# Side-chain choices in a nanobody against an AAA-ATPase-like domain

Target, AAA-ATPase-like domain-containing protein from Bacteroidales: MDCIVETPDYIYIFEFKLDGTADEALRQIEEKGYARPYESDERTLYKIGVSFSSQTGTIDGWKMQG

Starting nanobody, the first baseline, numbered sequentially along the chain: QVQLVESGGGLVQTGGSLRLSCAASGRTSSILAMGWFRQAPGKEREFVSSILVPIGLTFYANSVKGRFTISRDNAKNTVYLQMNSLKAEDTAVYYCAAIEPSKDSDSSEESYPYWGQGTQVTVSS

The two are predicted to dock like this:
């Protein structure tokens, strides 16, 4: 798990993949259970996978799962 | 519920610089990402740059890397695009756009529900 950001309204869990996909990052958040500590939290929790390309400099982007 | 107002467009010579601003108002606490897109005459709108607000992560199209810098002033809910070493192919209408968090959002243009009016940037020799 790379980063958690908590705001008054939201919890964001970020996972990063170098030369992978945003979907792979999202799967890791799910498989590792990074959201489990927040099961009773009333705020909306979002999972965000972020992917980078080390070779092309092309932005692969990010994908959110709620 | 999010309104975006661009400013800073204009006429500039090749090799020059220009700074675009995008002021967000309304429910700005829910902004997940802000970005810049551009559309030249006769071309499809294309991604330029974006910032993933909660962590400050920035993204750039290959055509602008090293020349353009996106930044954000959280206190003013304003995003900037510093454009350096401008070229004729940078001539376009530049649009600011924003994303609120929602199920199945991503970094693609189709995920941006909020758009500004656009600001014209013209690069001449």
């Amino acid at each position: 798990m790379d980063c958690i950001v908590e705001t008054p309204d939201y919890i964001y869990i970020f996972e990063f993949k170098l030369d992978g996909t945003a979907d792979e990052a999202l799967r890791q958040i799910e498989e590792k259970g990074y959201a489990r500590p927040y099961e009773s939290d009333e705020r909306t929790l979002y999972k965000i996978g972020v992917s980078f390309s080390s070779q092309t400099g092309t932005i692969d982007g990010w994908k959110m799962q709620g | 519920q999010v309104q975006l107002v661009e400013s800073g467009g204009g006429l500039v010579q090749t090799g020059g610089s220009l700074r675009l601003s995008c002021a967000a108002s309304g429910r700005t606490s829910s902004i997940l990402a802000m970005g810049w897109f551009r559309q030249a005459p006769g071309k499809e709108r294309e991604f330029v740059s974006s910032i993933l607000v909660p962590i400050g992560l920035t993204f750039y199209a290959n055509s602008v890397k090293g020349r353009f810098t996106i930044s954000r002033d959280n206190a003013k809910n304003t995003v900037y695009l510093q454009m350096n070493s401008l070229k004729a192919e940078d001539t376009a209408v530049y649009y600011c756009a924003a994303i609120e968090p929602s199920k199945d959002s991503d970094s693609s243009e189709e995920s941006y529900p909020y758009w500004g009016q656009g600001t014209q940037v013209t690069v001449s020799s």

Every structure and every outcome described here is computed, a prediction model's reading of the interface rather than a laboratory measurement.

## CDR1 and CDR3 against the target's strands

The first candidate carries two mutations, L32F in CDR1 and V53L in CDR2. It is a better predicted binder than the starting design, so both mutations carry forward into the baseline. Leu32 touches the target's Tyr12, Trp62 and Met64; Phe32 keeps all three and adds Phe14 and Ile48. Residue 53 has no steady target contact in either form. The broader reach of an aromatic ring across a greasy, aromatic patch is a plausible reason for the gain, though this pair alone does not separate the two mutations.

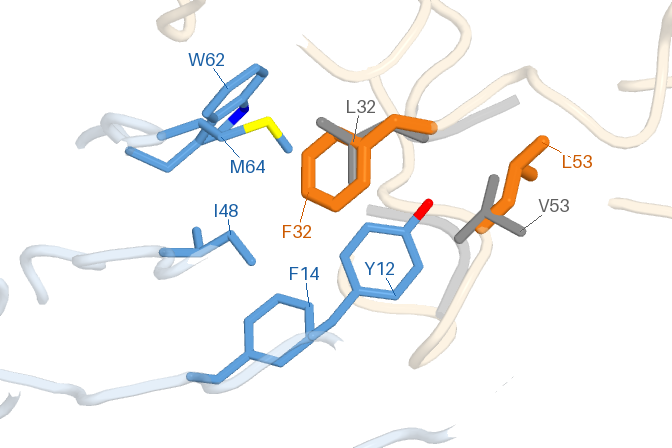
L32F and V53L, with the old side chains in gray, the new ones in orange and target residues Tyr12, Phe14, Ile48, Trp62 and Met64 in blue. Throughout, dashed lines are the polar contacts of just the one model drawn; the description keeps to bonds found in a majority of the models.

The next candidate makes the single mutation S107I, in CDR3. Predicted binding is reduced, and the baseline stays as it is. In the baseline, Ser107 lies against the target's Gly61 and Trp62, pairs backbone to backbone with Trp62, and also hydrogen-bonds through its side chain to that residue's backbone. Ile107 keeps only the contact with the Trp62 side chain. Isoleucine cannot replace serine's side-chain hydrogen bond, and the backbone pairing disappears too; losing both probably outweighs the added greasy surface.

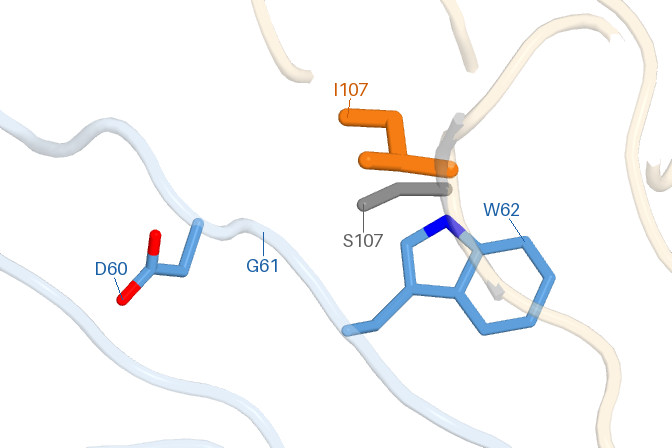
S107I beside target residues Asp60, Gly61 and Trp62.

Now CDR1 changes alone, with F32I. This candidate is much less likely to bind, by the model, and is not kept. Where Phe32 touches Tyr12, Phe14, Ile48, Trp62 and Met64 on the target, Ile32 reaches only Tyr12 and Met64. The binder's Leu52 picks up Phe14 and its Ile55 picks up Phe16, but these do not make up the difference. Isoleucine is greasy but smaller and not aromatic, so it likely leaves part of the patch uncovered.

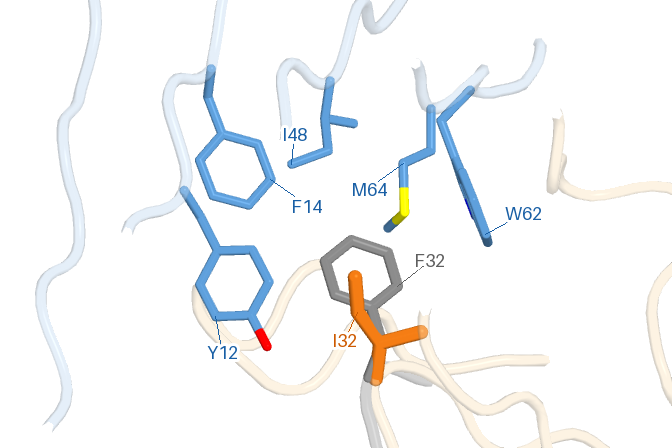
F32I beside target residues Tyr12, Phe14, Ile48, Trp62 and Met64.

P101L is a CDR3 mutation. It is computed to be unfavorable, and the baseline retains Pro101. Proline and leucine touch the same four target residues here: Tyr10, Tyr12, Tyr46 and Met64. The only listed loss is nearby, where the binder's Ser105 no longer touches Trp62. The contacts give little explanation; leucine's greater flexibility is one possible factor.

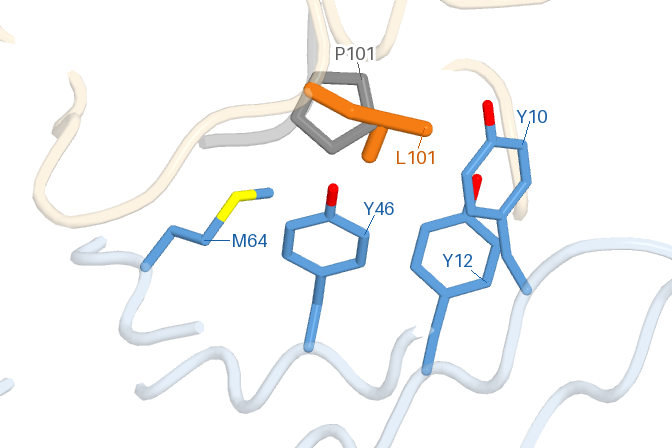
P101L beside target residues Tyr10, Tyr12, Tyr46 and Met64.

F32L returns CDR1 to its starting residue while Leu53 stays in place. Predicted binding is greatly reduced, so Phe32 remains. Leu32 holds Tyr12, Trp62 and Met64 but gives up Phe14 and Ile48, even though Leu52 and Ile55 again gain Phe14 and Phe16. This variant isolates position 32, and it indicates that the phenylalanine matters strongly to the earlier predicted gain. The reason seems to be the same: a smaller, non-aromatic side chain covers less of the patch.

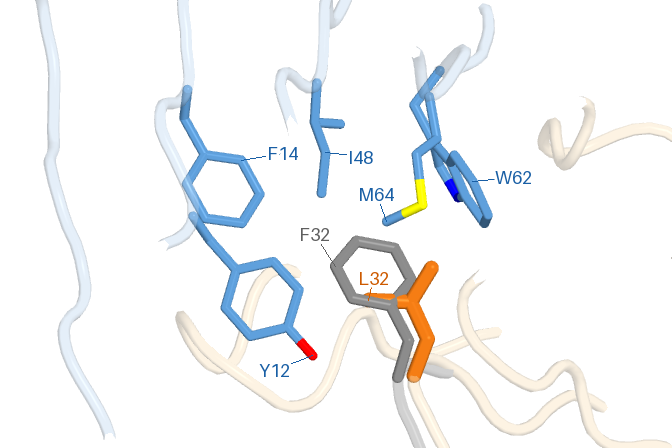
F32L beside target residues Tyr12, Phe14, Ile48, Trp62 and Met64.

## CDR2 and the tip of CDR3

One candidate combines P54L in CDR2 with S102Y in CDR3. It is a poorer predicted binder, and neither mutation is adopted. Pro54 rests on the target's Val5, Tyr12 and Phe14; Leu54 keeps Tyr12 but exchanges the other two for Thr7. At position 102, serine and tyrosine alike make only marginal contact with Tyr46 and Met64. Swapping two greasy neighbors for a more polar one may contribute, but the mutations are not tested apart.

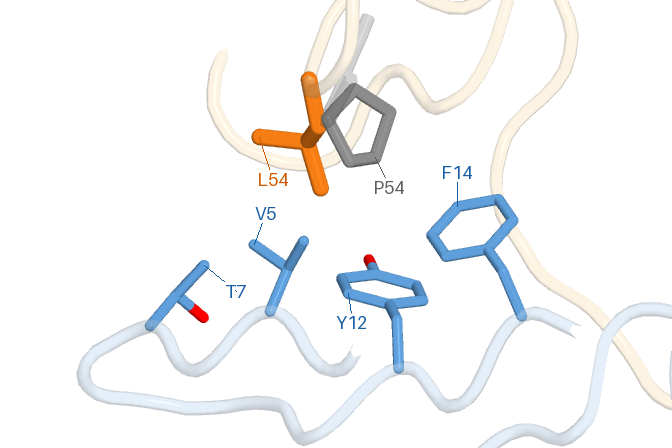
P54L beside target residues Val5, Thr7, Tyr12 and Phe14.

I99P and P101T come together, both in CDR3. By the model, this candidate is far less likely to bind, and the baseline does not change. Pro99 still touches the target's Trp62, as Ile99 does. Thr101, however, is left with marginal contact to Tyr46 and Met64 and loses Tyr10 and Tyr12. Phe32 also loses Phe14. Threonine's smaller, more polar side chain suits this aromatic surface less well, which may explain part of the drop, but the share due to each mutation is unknown.

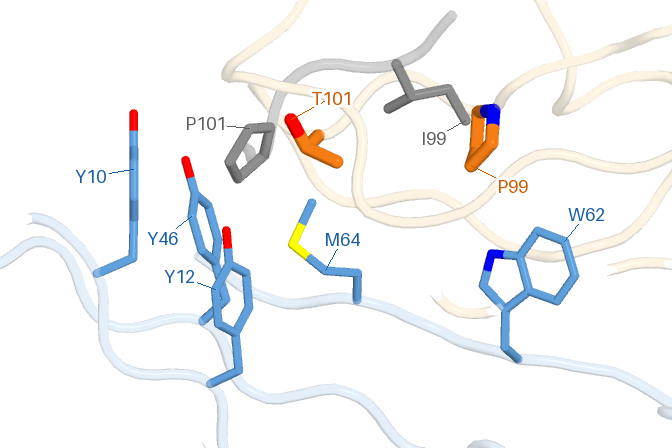
I99P and P101T beside target residues Tyr10, Tyr12, Tyr46, Trp62 and Met64.

S102M and D104M place two methionines near the tip of CDR3. Predicted binding is essentially unchanged, and the baseline is retained. Met102 adds only a marginal touch on the target's Gly66 to those on Tyr46 and Met64, while residue 104 stays at the margin of Met64 in both forms. Lys103 gains a backbone pairing with Gly66, and Ser105 loses its contact with Trp62. With so little contact at either position, a small effect is unsurprising.

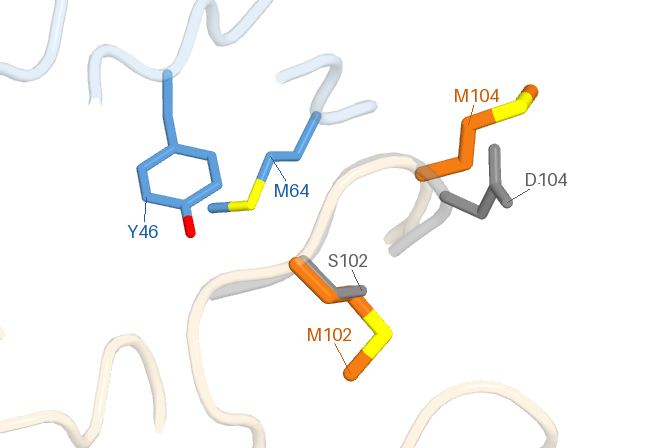
S102M and D104M beside target residues Tyr46 and Met64.

## CDR1 and the middle of CDR2

F32W puts a larger aromatic residue in CDR1. It is computed to be strongly unfavorable, and Phe32 stays. Trp32 touches the same five target residues as phenylalanine: Tyr12, Phe14, Ile48, Trp62 and Met64. There are even new hydrogen bonds, from the backbone of Pro101 to Tyr46 and between the backbones of Asp104 and Met64. The contact list therefore does not explain the result; tryptophan's extra bulk may simply fit less well.

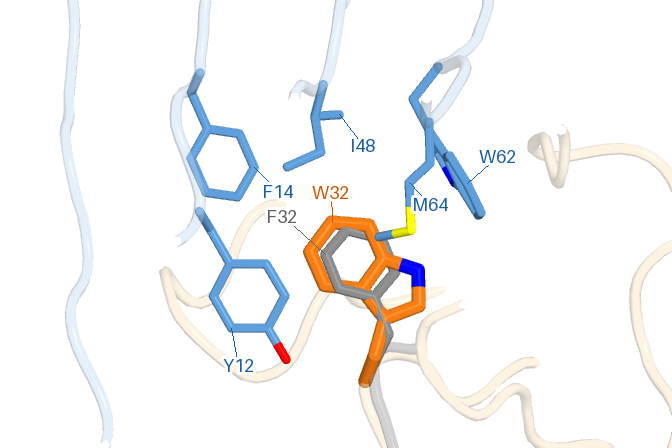
F32W beside target residues Tyr12, Phe14, Ile48, Trp62 and Met64.

F32I returns, this time paired with I55P in CDR2. The candidate is a far poorer predicted binder, and neither mutation is carried forward. The whole binding pose shifts, so contacts are harder to compare one for one. Ile32 now meets the target's Phe14, Ile48 and Trp62, and Pro55 meets Met1 and Phe16 instead of Phe14. Leu52 loses Trp62. F32I alone already gives a large predicted loss, which fits this result, but the contribution of I55P remains unclear.

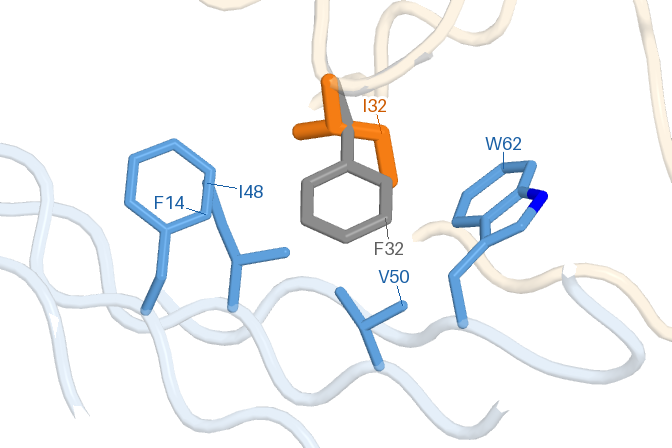
F32I, with the old binder laid onto the new pose, beside target residues Phe14, Ile48, Val50 and Trp62.

F59Y adds a single hydroxyl group in CDR2. The candidate is more likely to bind, by the model, and Tyr59 joins the baseline. Phe59 and Tyr59 both lie against the target's Ile59 and Trp62, but tyrosine also forms a hydrogen bond to Trp62. Keeping the aromatic ring while adding a polar partner is the likely reason for the improvement.

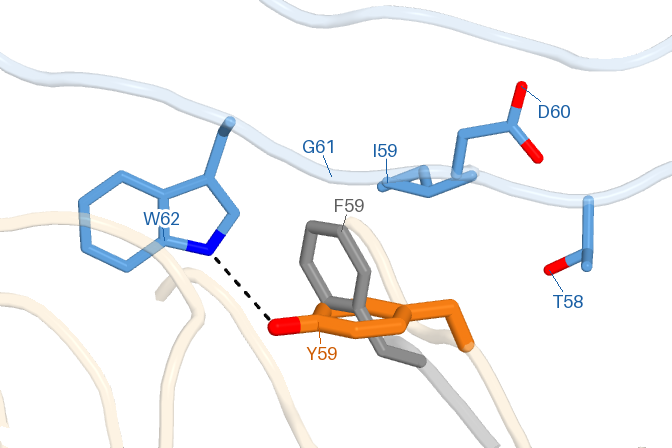
F59Y beside target residues Thr58, Ile59, Asp60, Gly61 and Trp62.

## CDR3 and its neighbors along the strand

S102I changes the CDR3 tip again. It is a poorer predicted binder, and Ser102 stays. Ile102 makes only marginal contact with the target's Met64 and loses the similar touch on Tyr46. Asp104 gains a backbone pairing with Met64, but Ser105 loses its side-chain contacts with both Trp62 and Met64. The greasy side chain finds little to cover here, and the disturbance at Ser105 may account for the loss.

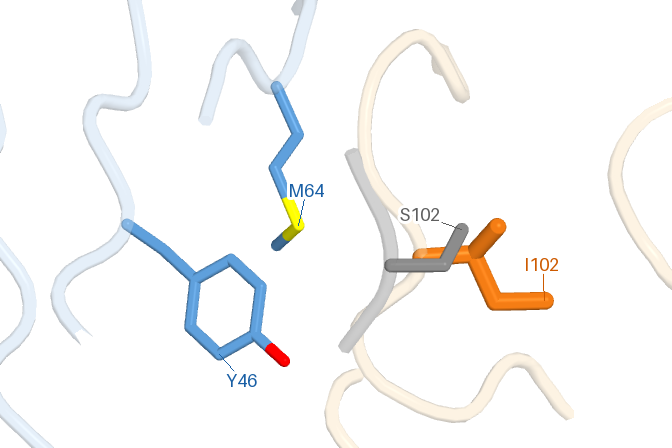
S102I beside target residues Tyr46 and Met64.

Y59V tests the new CDR2 tyrosine. Predicted binding is reduced, and Tyr59 is kept. Val59 still touches the target's Ile59 but loses both the contact and the hydrogen bond with Trp62. Ser105 also loses its side-chain contacts with Trp62 and Met64. Valine is small, with neither an aromatic ring nor a hydroxyl, which plausibly explains the weaker prediction.

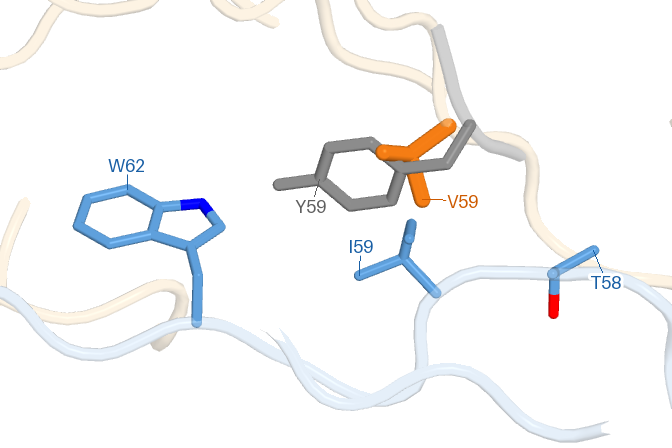
Y59V beside target residues Thr58, Ile59 and Trp62.

S105V and S107I change two CDR3 serines at once. Together they are computed to be favorable, and both enter the baseline. Val105 keeps serine's contacts with the target's Trp62 and Met64 and its backbone pairing with Met64. Ile107 loses the serine side chain's hydrogen bond but, unlike in the earlier S107I candidate, retains Gly61 and the backbone pairing with Trp62. More greasy surface with the pairing intact is a reasonable explanation, though the pair does not show what each mutation contributes.

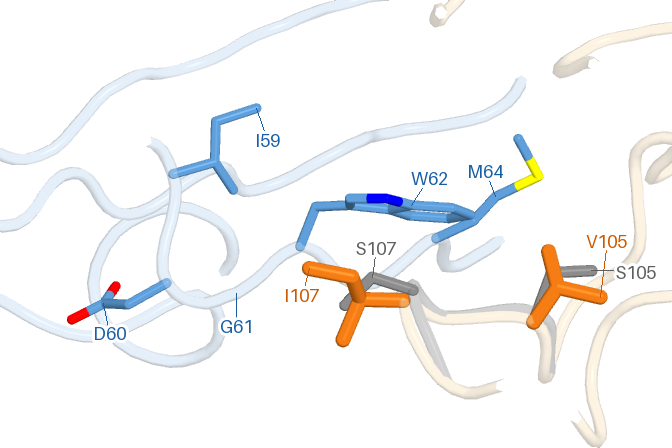
S105V and S107I beside target residues Ile59, Asp60, Gly61, Trp62 and Met64.

P101L is tried again on this updated baseline. The model now rates it much less likely to bind, and Pro101 remains. Leu101 keeps the target's Tyr10, Tyr46 and Met64 and even adds Tyr12. Elsewhere, Pro54 loses Val5 and Ile55 loses Phe16. Contacts at position 101 itself do not account for the drop, though the losses in CDR2 are consistent with it.

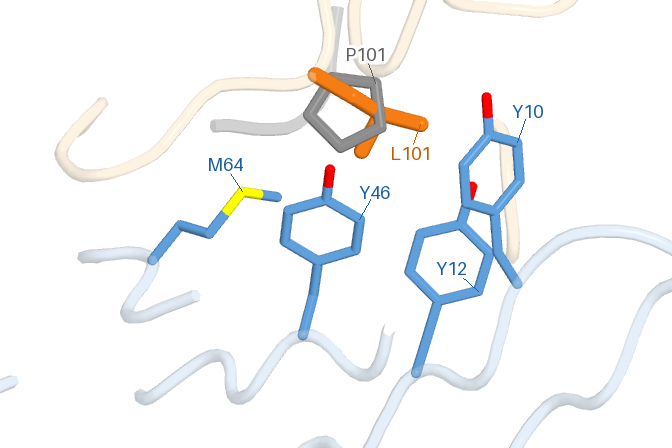
P101L beside target residues Tyr10, Tyr12, Tyr46 and Met64.

F32L in CDR1 is joined by I107P in CDR3. Predicted binding falls sharply, and both changes are dropped. Leu32 again loses the target's Phe14 and Ile48. Pro107 keeps Trp62 but loses Gly61 and the backbone pairing, and Tyr59 loses its contact and hydrogen bond with Trp62. Proline is poorly suited to backbone pairing, so both mutations may do harm, but only F32L has a separate test behind it.

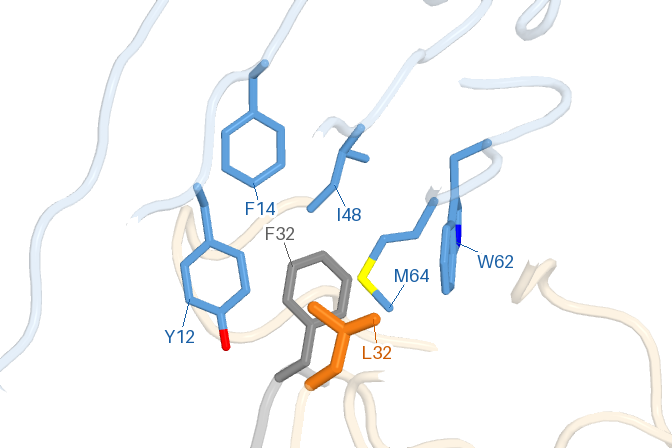
F32L beside target residues Tyr12, Phe14, Ile48, Trp62 and Met64.

Y59F and I107Q alter CDR2 and CDR3 together. The result is a poorer predicted binder, and the baseline keeps Tyr59 and Ile107. Phe59 touches the target's Ile59, Gly61 and Trp62 but lacks tyrosine's hydrogen bond. Gln107 keeps isoleucine's contacts and backbone pairing, and its side chain adds hydrogen bonds to the backbones of Asp60 and Trp62. Meanwhile, Lys65 loses its hydrogen bond to the backbone of Thr56, and Ile55 loses Phe16. The loss of the tyrosine's hydrogen bond may contribute, but the two mutations are not separated.

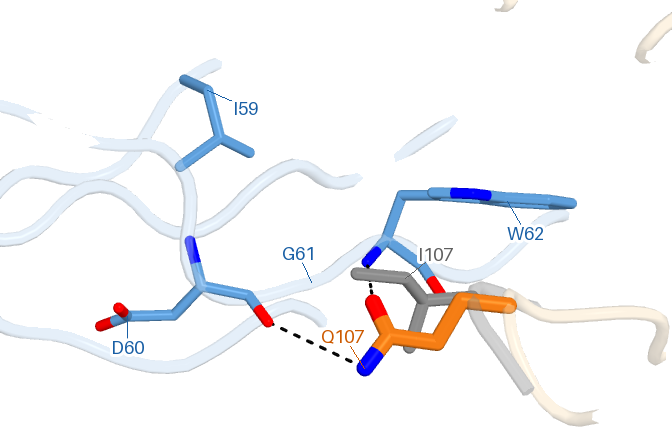
I107Q beside target residues Ile59, Asp60, Gly61 and Trp62.

The overall best design is therefore the starting nanobody with L32F, V53L, F59Y, S105V and S107I. It is a far better predicted binder than the start, and the model is confident in its interface.

Final design: QVQLVESGGGLVQTGGSLRLSCAASGRTSSIFAMGWFRQAPGKEREFVSSILLPIGLTYYANSVKGRFTISRDNAKNTVYLQMNSLKAEDTAVYYCAAIEPSKDVDISEESYPYWGQGTQVTVSS

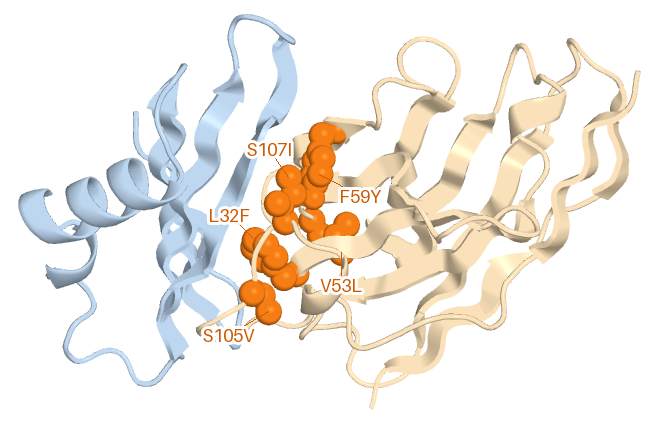
The whole final complex, with the target in pale blue, the binder in pale orange and the side chains that differ from the start as orange spheres.

## What this target wants from a binder

The predictions favor a binder that covers the target's greasy, aromatic strand surface while pairing with its backbone near Trp62 and Met64. Position 32 gives the clearest lesson: phenylalanine spans Tyr12, Phe14, Ile48, Trp62 and Met64, whereas leucine, isoleucine and tryptophan each bring a large predicted loss when tested alone. Aromatic character helps, but size matters as well.

Position 59 favors tyrosine, which combines a ring against Ile59 and Trp62 with a hydrogen bond to Trp62. Valine is worse there, and phenylalanine is worse in the original direct comparison. At position 101, proline is favored over leucine in two backgrounds, although contacts at that position do not explain why. Threonine there appears only in a pair that scores poorly.

Positions 105 and 107 accept valine and isoleucine together, with the backbone pairing preserved. Isoleucine at 107 is unfavorable when introduced earlier beside Ser105 and Phe59, so its value seems to depend on its surroundings. Proline and glutamine at 107 appear only in unfavorable pairs and remain uncertain.

Ser102 sits at the edge of the contact area. Isoleucine is unfavorable there, and methionine, paired with D104M, brings no gain, so larger side chains offer no evident advantage. Pro54, Ile55 and Ile99 also touch greasy target residues, but each is changed only alongside another mutation; keeping them is the cautious choice, not a proven requirement.